A tyrosine, one of an adjacent pair in a loop, is the landmark of this site on bacterial ribosomal RNA small subunit methyltransferase A. Around it lie hydrophobic patches and several arginines and lysines.

Target sequence: MVSKRGDVLPDPGTSQPSGDSPLNLPPLPVAALLRSHGLAPRKSLGQNFLTDPAILRRIVESAELPPQAEVLEIGPGLGSLTRVLAQVARRVVAVELDSTLIPLLDEVVSPYGNVEVLHGDILQFDPARLMSSAGYFVVANIPYYITSAVMRHLLEASIRPQRVVLTIQREVAERICAVPGEMSLLALSVQVYGAPRVTLRIPAGAFYPPPKVDSAVVRVDLSPQPRIPAEQLEIFFRLIRAGFSQKRKTLRNALSSGLGWKGERAESLLRQAGIDPNRRAESLALEEWALLVDAYVKAEEKQAG

The binder is a 69-residue minibinder that meets the site mainly through its first two helices.

Starting sequence: SDDEIQKAITVVKLLRLAGEKAEDDKDLQEEVLDIADLLFEGELDEAKVIDFLRKKLGASDEEIEEAMQ

Structure prediction before any mutation:
């Protein structure tokens, strides 16, 4: 249906879910929906709405959700991805920070009986109260600077997800997936729990409004056991925080400064772990940090007697 | 604890403002990431983010106060 002024209004056929393929949905008319509700993208909340149906389909396909999956979606925005998730998941819980989007999001997801919309900051919700059991799936489009906080929140809860799928800035995705030589505190904080990989690159033009940089999708398959023994994780995080607090210094110097030690103690620990004290934190593999943790624990046990 | 959760929420709100202010500058974005990594894996010290906002990003006291609401 076309208006007399040449404006094209969505007809029911373009905005309704297809009955033949769960992932072949007509595009959500983001700009028109925002205008019809008197809204604009809020730059202060980093609102860039993913609109490309092919990319939305590929994100959900890359998540490889099993038939009875429960999904926690963080930052659903207008529900473009939520609609696709609803086709394949048993249940979707969507947590949206922007209260002004909630009525529109409710409207967009109203055809789907398996979607629950919650207003709030994900850090204020206990995942155990949202999801039925451990092994749920997370799909998130969140600002890059809260990625570590969100991951920690999910992984420290009494029930943990099986997989996390993040849409984030390309540079952050590369940082999470980094190898020795480019490691970071964020990379180690994720990789201790699972295996991240980039599954998709998303050009800035796929968003409304377009952000200044490209995005990527990172899939993290979470291990049942962390790659450092669970009882040693506090020591692990303490050591990597010290090492990365002065990331341009040698490990000897960074550990000394970060732990309040004399250089001789830091050097002795590194050498007991088989690590050259002149290396920088970014060069160490997770396995090398594990050796350092083990050396630390053994040294503490000998001092305690 | 509930107090540590509130500190984390406040820090996240301040980091959001920092990310907005750094949006056009890759070097400043890297500094925001560095601060975020250290704060969430160490002591949550919102004064460090406030200082960064003022000195490196030129945020006003009004902007900072609004961000913490």
């Amino acid at each position: 249906m076309v208006s007399k002024r040449g404006d094209v209004l969505p007809d029911p056929g373009t905005s309704q879910p297809s009955g033949d393929s769960p992932l072949n949905l007509p595009p959500l008319p983001v700009a028109a929906l925002l205008r019809s509700h008197g809204l604009a993208p809020r730059k202060s909340l980093g609102q860039n709405f993913l609109t490309d149906p092919a990319i939305l389909r590929r994100i959900v396909e890359s998540a490889e959700l099993p038939p009875q999956a429960e999904v926690l979606e963080i930052g659903p925005g207008l529900g473009s991805l939520t609609r696709v998730l609803a086709q394949v998941a048993r249940r979707v819980v969507a947590v949206e920070l922007d209260s002004t989007l909630i009525p529109l999001l409710d409207e967009v997801v109203s055809p789907y009986g398996n979607v629950e919309v919650l207003h709030g900051d994900i850090l204020q919700f206990d995942p155990a109260r949202l999801m039925s059991s451990a092994g749920y799936f997370v799909v998130a489009n969140i600002p890059y600077y809260i990625t570590s906080a969100v991951m920690r929140h999910l992984l420290e809860a009494s029930i943990r997800p099986q997989r996390v799928v993040l849409t984030i800035q390309r540079e952050v995705a590369e940082r999470i997936c980094a190898v020795p030589g480019e490691m970071s505190l964020l990379a180690l904080s994720v990789q201790v729990y699972g295996a991240p990989r980039v599954t998709l690159r998303i050009p800035a033009g796929a968003f409304y409004p377009p952000p200044k940089v490209d995005s990527a999708v990172v899939r993290v398959d979470l291990s049942p056991q962390p790659r450092i023994p669970a009882e040693q994780l506090e020591i692990f995080f303490r050591l990597i925080r010290a090492g990365f607090s002065q990331k341009r210094k040698t490990l000897r110097n960074a550990l000394s400064s970060g732990l309040g030690w004399k250089g001789e103690r830091a050097e002795s620990l590194l050498r007991q772990a088989g690590i050259d004290p002149n290396r920088r934190a970014e060069s160490l593999a997770l396995e090398e940090w594990a050796l350092l943790v083990d050396a630390y624990v053994k040294a503490e046990e000998k001092q305690a007697g | 604890s509930d107090d540590e959760i509130q500190k984390a929420i406040t820090v996240v709100k301040l980091l959001r403002l920092a990310g907005e202010k750094a949006e056009d500058d890759k070097d400043l974005q890297e500094e925001v990431l560095d601060i975020a990594d250290l704060l969430f894996e160490g002591e949550l010290d919102e004064a460090k983010v406030i200082d960064f906002l003022r000195k490196k990003l030129g945020a006003s006291d009004e902007e900072i106060e609004e961000a913490m609401q």

All structures are modelled, and whether a mutation strengthens, weakens or preserves binding is assessed by computation rather than experiment. Each design mutates the binder and is compared with the parent sequence, the best design up to that point.

## Design 1: L33F+E41T

In binder helix 2, L33 rests against target Y144, V172 and R175, and E41 against target L185 and F237. Against the target, L33F+E41T makes for a far better predicted binder, which becomes the parent sequence. F33 keeps the leucine's partners and adds target L186, T41 retains L185, and the nearby binder backbone gains hydrogen bonds to target R152. The ring may fill its site more completely, although neither mutation is tested alone.

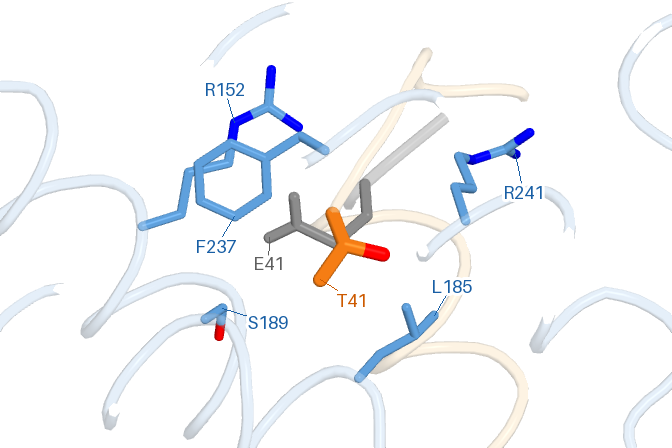
E41T, with the old side chain in gray, the new one in orange, and target R152, L185, S189, F237 and R241 in blue. The close-ups each come from a single predicted structure, whose polar contacts are dashed; the discussion ignores those that don't recur across predictions.

## Design 2: A8L+E20N

In binder helix 1, A8 only grazes target L123, and E20 lies against target S44. A8L+E20N appears to impair predicted binding and is dropped. L8 reaches target L123 and A149, and N20 hydrogen-bonds to the S44 backbone, but binder F40 loses A149. The leucine may compete with F40 for that surface, so added contacts need not be a net gain.

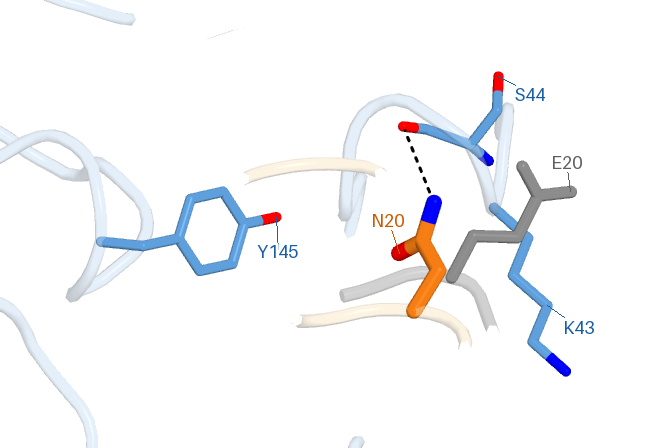
E20N beside target K43, S44 and Y145.

## Design 3: F40V+T41Y

Late in binder helix 2, F40 contacts target S148, A149 and R152, and T41 contacts target L185. The F40V+T41Y variant shows reduced binding in the model, so the parent sequence stands. V40 keeps the same neighbors and Y41 reaches target R152, S189, F237 and R241, but binder L39 and G42 lose their backbone hydrogen bonds to R152. Moving the aromatic bulk along by one position may unsettle this helix end.

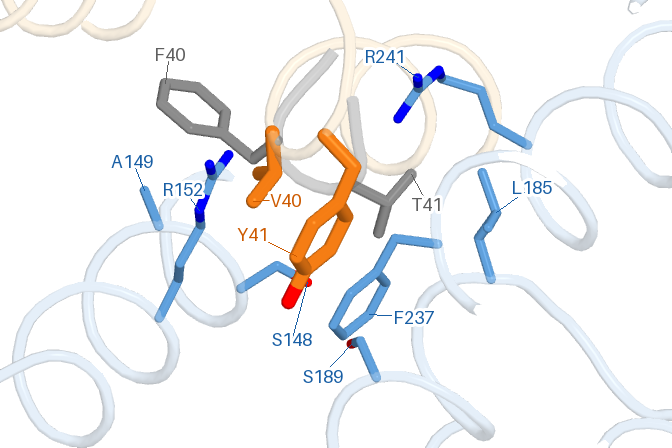
F40V+T41Y among target S148, A149, R152, L185, S189, F237 and R241.

## Design 4: F40L

Binder F40, which sits against target S148, A149 and R152, now changes alone. F40L is predicted to make a far worse binder and is discarded. L40 only brushes A149 and R152, and the backbone of binder G42 loses its hydrogen bond to R152. Hydrophobicity alone seems insufficient here, and a flat ring probably fits in a way that a branched side chain cannot.

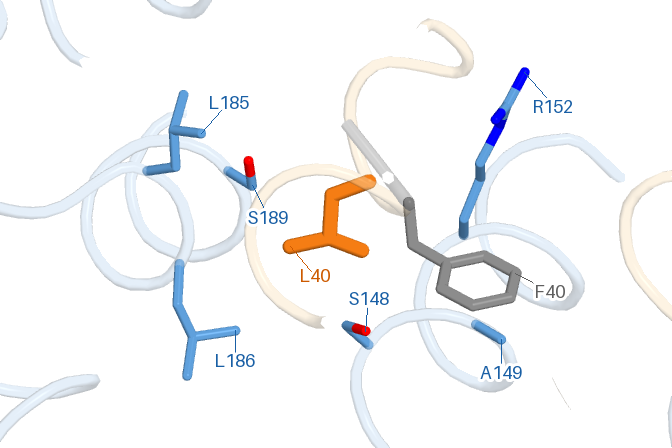
F40L with target S148, A149, R152, L185, L186 and S189.

## Design 5: I5W+E23W

At opposite ends of binder helix 1, I5 lightly touches target L123 and Q124, and E23 forms a salt bridge with target K43. I5W+E23W appears to impair computed binding severely and is not kept. W5 contacts target L97 and hydrogen-bonds to D121, while W23 lies against target K212 and V213. The binder shifts, and its I9, V12 and E20 each lose a contact, suggesting that the bulky rings are accommodated at the expense of the helix between them.

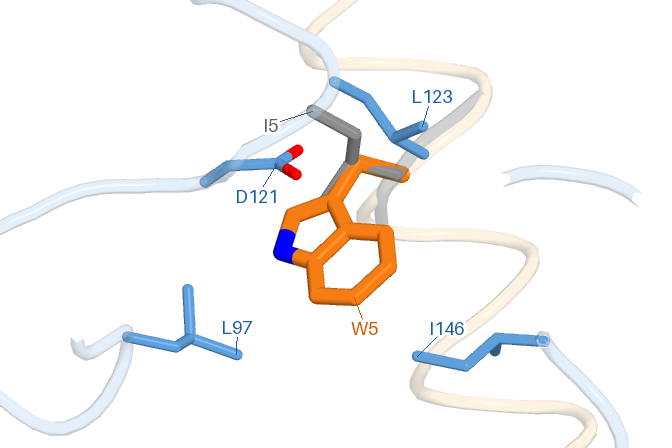
I5W near target L97, D121, L123 and I146, with the old binder laid onto the new pose.

## Design 6: Q29A

Q29, early in binder helix 2, leans on target Y144. The Q29A variant shows weaker predicted binding, and the glutamine stays. A29 scarcely reaches the tyrosine, and more distant contacts with target L123 and R152 also lapse. In this parent sequence, the longer side chain may help to seat the helix.

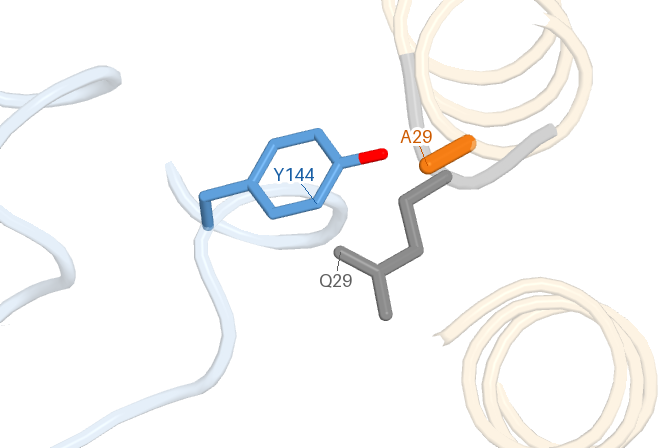
Q29A next to target Y144.

## Design 7: D37M+E43Q

D37 in binder helix 2 contacts target L185 and L186 and hydrogen-bonds to the L186 backbone. E43, in the following loop, is in marginal contact with target R241. D37M+E43Q makes for a worse binder in the model and is set aside. M37 touches target S148 instead, and Q43 has no lasting partner. Methionine cannot replace a carboxylate as a strong hydrogen-bond acceptor, which is a plausible cause, though E43Q also removes a charge near a basic surface.

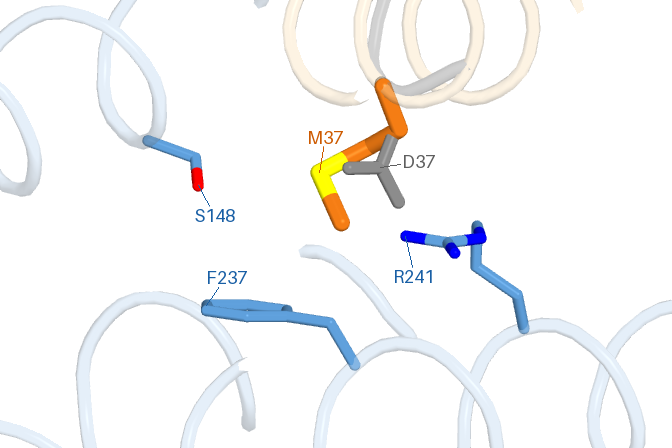
D37M with target S148, F237 and R241, the old binder superimposed on the new pose.

## Design 8: F33D+D37M

Binder F33 nestles among target Y144, V172, R175 and L186, while D37, one turn along, hydrogen-bonds to the L186 backbone. F33D+D37M is predicted to impair binding greatly, leaving the parent sequence in place. D33 forms a salt bridge with R175 but gives up Y144 and V172, and M37 lies against target S148, L185, L186 and S189. The drop exceeds that of design 7, which shares D37M, suggesting that an ion pair is a poor substitute for the ring.

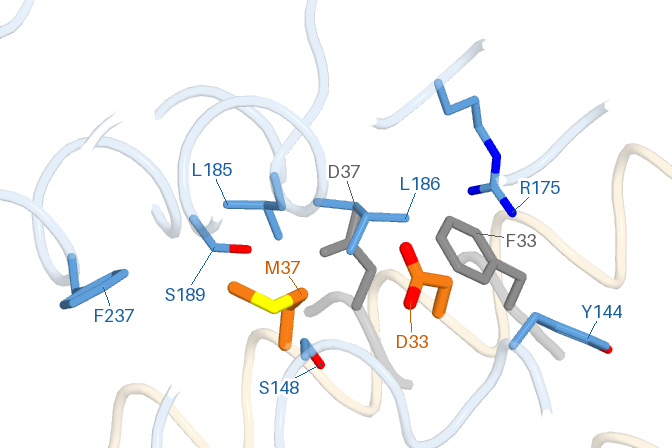
F33D+D37M amid target Y144, S148, R175, L185, L186 and S189.

## Design 9: Q29V+F33W

Binder Q29 and F33 both touch target Y144, and F33 also meets V172, R175 and L186. The Q29V+F33W variant shows reduced computed binding and is not carried forward. V29 still contacts Y144, while W33 trades target L186 for E171, and binder L39 and F40 lose contacts with target R152. Tryptophan may be too large, or valine's low helix propensity may be responsible.

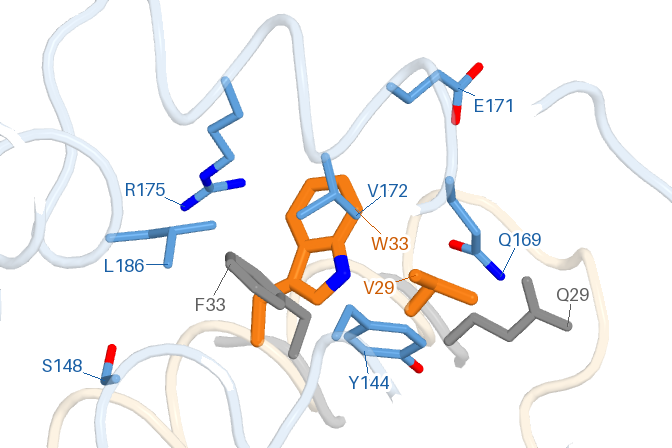
Q29V+F33W with target Y144, E171, V172, R175 and L186.

## Design 10: V12M+E23Q

In binder helix 1, V12 sits against target L123 and I146, and E23 pairs with target K43. V12M+E23Q makes for a worse predicted binder and is dropped. M12 adds target A149, but neutral Q23 only skims K43 and K212, and contacts with target R152 are lost. Either the missing salt bridge or crowding by the methionine could account for the decline.

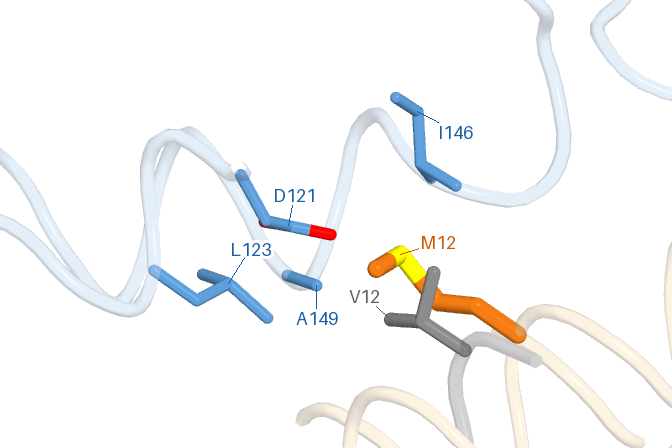
V12M near target D121, L123, I146 and A149.

## Design 11: Q29F+T41D

Toward either end of binder helix 2, Q29 touches target Y144 and T41 touches target L185. Q29F+T41D appears to impair modelled binding sharply, and the parent sequence is retained. F29 contacts target Y144, Q169 and V172, and D41 forms salt bridges with target R152 and R241. However, the binder shifts, with its V32 losing Y144 and its F33 losing V172. The new interactions may draw the helix out of a better position.

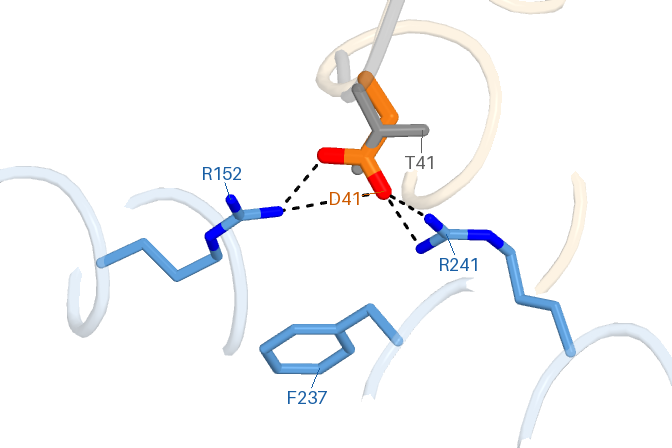
T41D with target R152, F237 and R241, the old binder overlaid on the new pose.

## Design 12: G19A

G19 in binder helix 1 hardly reaches target Y144 and Y145. The G19A variant shows improved predicted binding and becomes the parent sequence. The new methyl group meets both tyrosines, and binder R16 gains a hydrogen bond to Y145, although Q29 loses its contact with Y144. Alanine probably fills a small gap, and it also favors a helix more than glycine does.

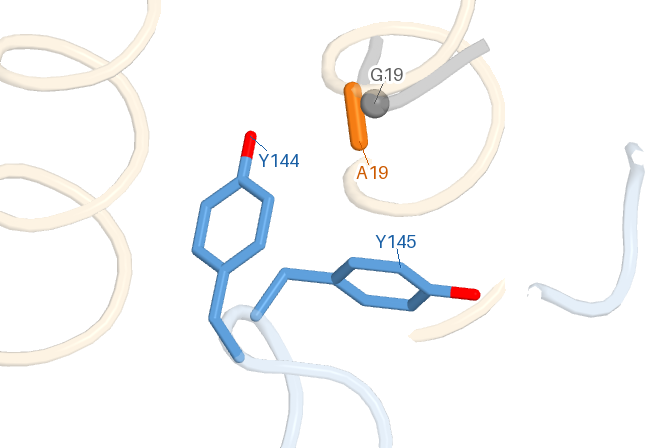
G19A beside target Y144 and Y145.

## Design 13: F40A

Binder F40 contacts target S148, A149 and R152, and its backbone hydrogen-bonds to R152. F40A is expected to make a worse binder, so phenylalanine stays. A40 retains only A149, and neighboring backbone hydrogen bonds to target R152 and R241 disappear. This again points to a need for the ring. The contacts do not explain why alanine costs less than leucine does in the earlier parent sequence.

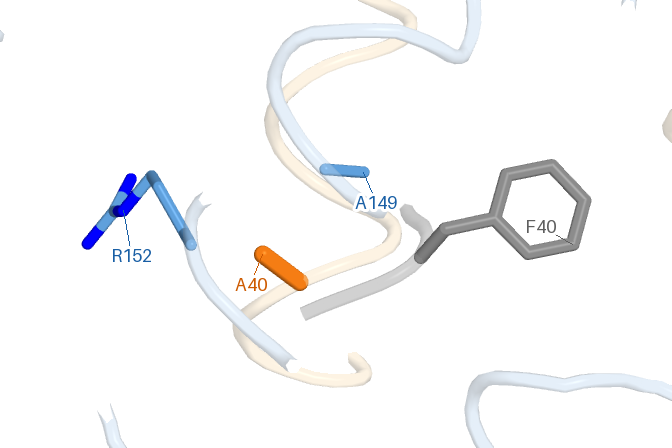
F40A near target A149 and R152, with the old binder placed on the new pose.

## Design 14: L39Q+L44I

L39 in binder helix 2 hydrogen-bonds through its backbone to target R152, which binder loop residue L44 just grazes. L39Q+L44I appears to improve computed binding, and both mutations enter the parent sequence. Q39 hydrogen-bonds to the backbone of target Y145 and lies against S148 and A149, while binder F40 gains target M151. I44 makes no persistent target contact, so glutamine is the likelier contributor, but no design separates the two.

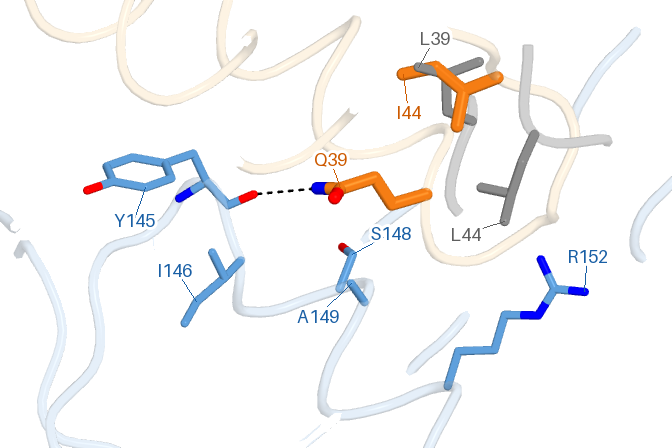
L39Q+L44I with target Y145, I146, S148, A149 and R152.

## Design 15: L15G+R16M

Midway along binder helix 1, L15 brushes target Y145, while R16 contacts target L45 and Y145 and hydrogen-bonds to the latter. The L15G+R16M variant shows greatly reduced binding in the model and is discarded. M16 keeps both neighbors without the hydrogen bond, G15 remains peripheral, and binder Q39 also loses its bond to Y145. These polar losses may be compounded by glycine loosening the helix.

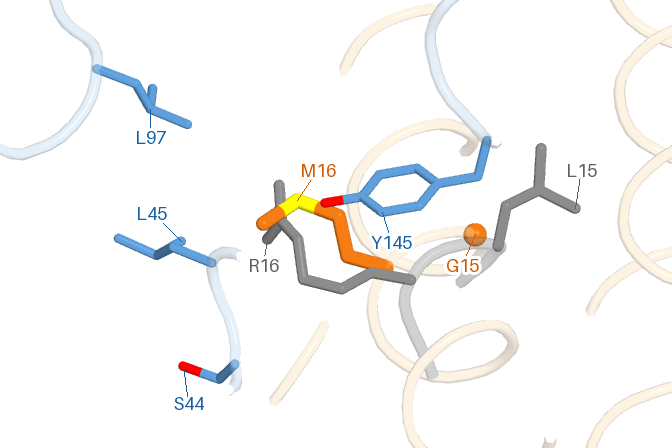
L15G+R16M alongside target S44, L45, L97 and Y145.

## Design 16: L15F+R16Y

The same binder pair changes to aromatic residues, replacing L15 at the edge of target Y145 and R16 against target L45 and Y145. L15F+R16Y makes for a far worse predicted binder and is not kept. F15 meets Y145, and Y16 spreads over target L45, L97, P143 and Y145. As in design 15, binder positions 16 and 39 both lose their hydrogen bonds to Y145, and broader packing apparently cannot compensate.

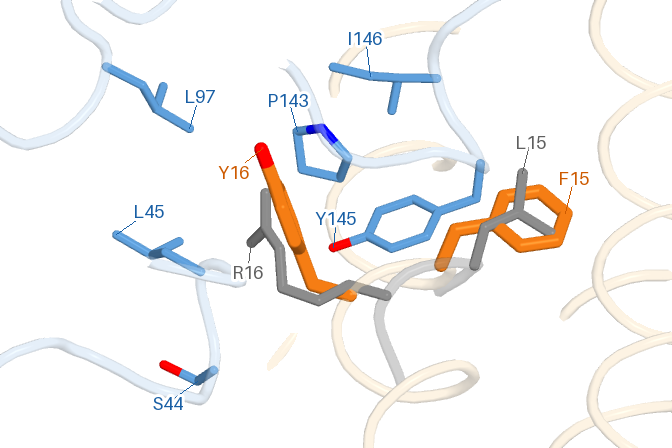
L15F+R16Y among target S44, L45, L97, P143, Y145 and I146.

## Design 17: E20L+F33N

Binder E20 makes glancing contact with target K43 and S44, and F33 lies against target Y144, E171, V172 and R175. E20L+F33N appears to impair predicted binding, so the parent sequence is unchanged. L20 settles against K43, while N33 keeps only Y144 and R175. A small polar side chain probably underfills the ring's site, though removing an acid near K43 may contribute.

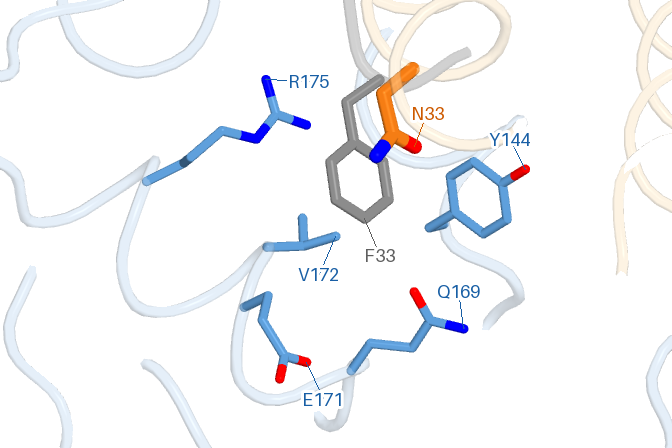
F33N with target Y144, Q169, E171, V172 and R175.

## The resulting interface

The best design carries G19A+L33F+L39Q+E41T+L44I and is predicted to bind far better than the starting sequence, with a confidently modelled interface.

Final sequence: SDDEIQKAITVVKLLRLAAEKAEDDKDLQEEVFDIADLQFTGEIDEAKVIDFLRKKLGASDEEIEEAMQ

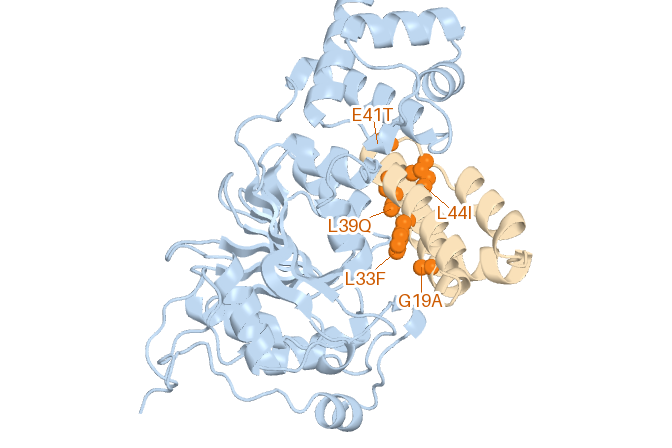
The whole final complex, with the target in pale blue, the binder in pale orange and the side chains that differ from the start as orange spheres.

The predictions favor two phenylalanines on binder helix 2. F33 covers target Y144, E171, V172 and R175, and in the final model F40 occupies a largely hydrophobic pocket that includes target M151, L155, V190, Y193 and F237. Single mutations support F40 directly, whereas the case for F33 rests on paired changes. Around the target's two loop tyrosines, the preferred binder residues are a small alanine at 19, hydrogen-bonding arginine and glutamine at 16 and 39, and hydrophobic valines at 12 and 32. Glutamine is also favored over alanine at 29.

Acidic binder residues complement the target's basic surface. E23 and D24 pair with target K212, E30 and D34 with target R175 and K247, and E43 with target R241, while D37 engages both R175 and the backbone of target L186. The predictions argue against replacing either phenylalanine or trading these salt bridges and hydrogen bonds for hydrophobic bulk. Designs with larger side chains at binder positions 5, 8 or 12, or with tyrosine or aspartate in place of T41, also fare worse, although each carries a second mutation. New contacts that come with a shift of the whole binder are likewise disfavored.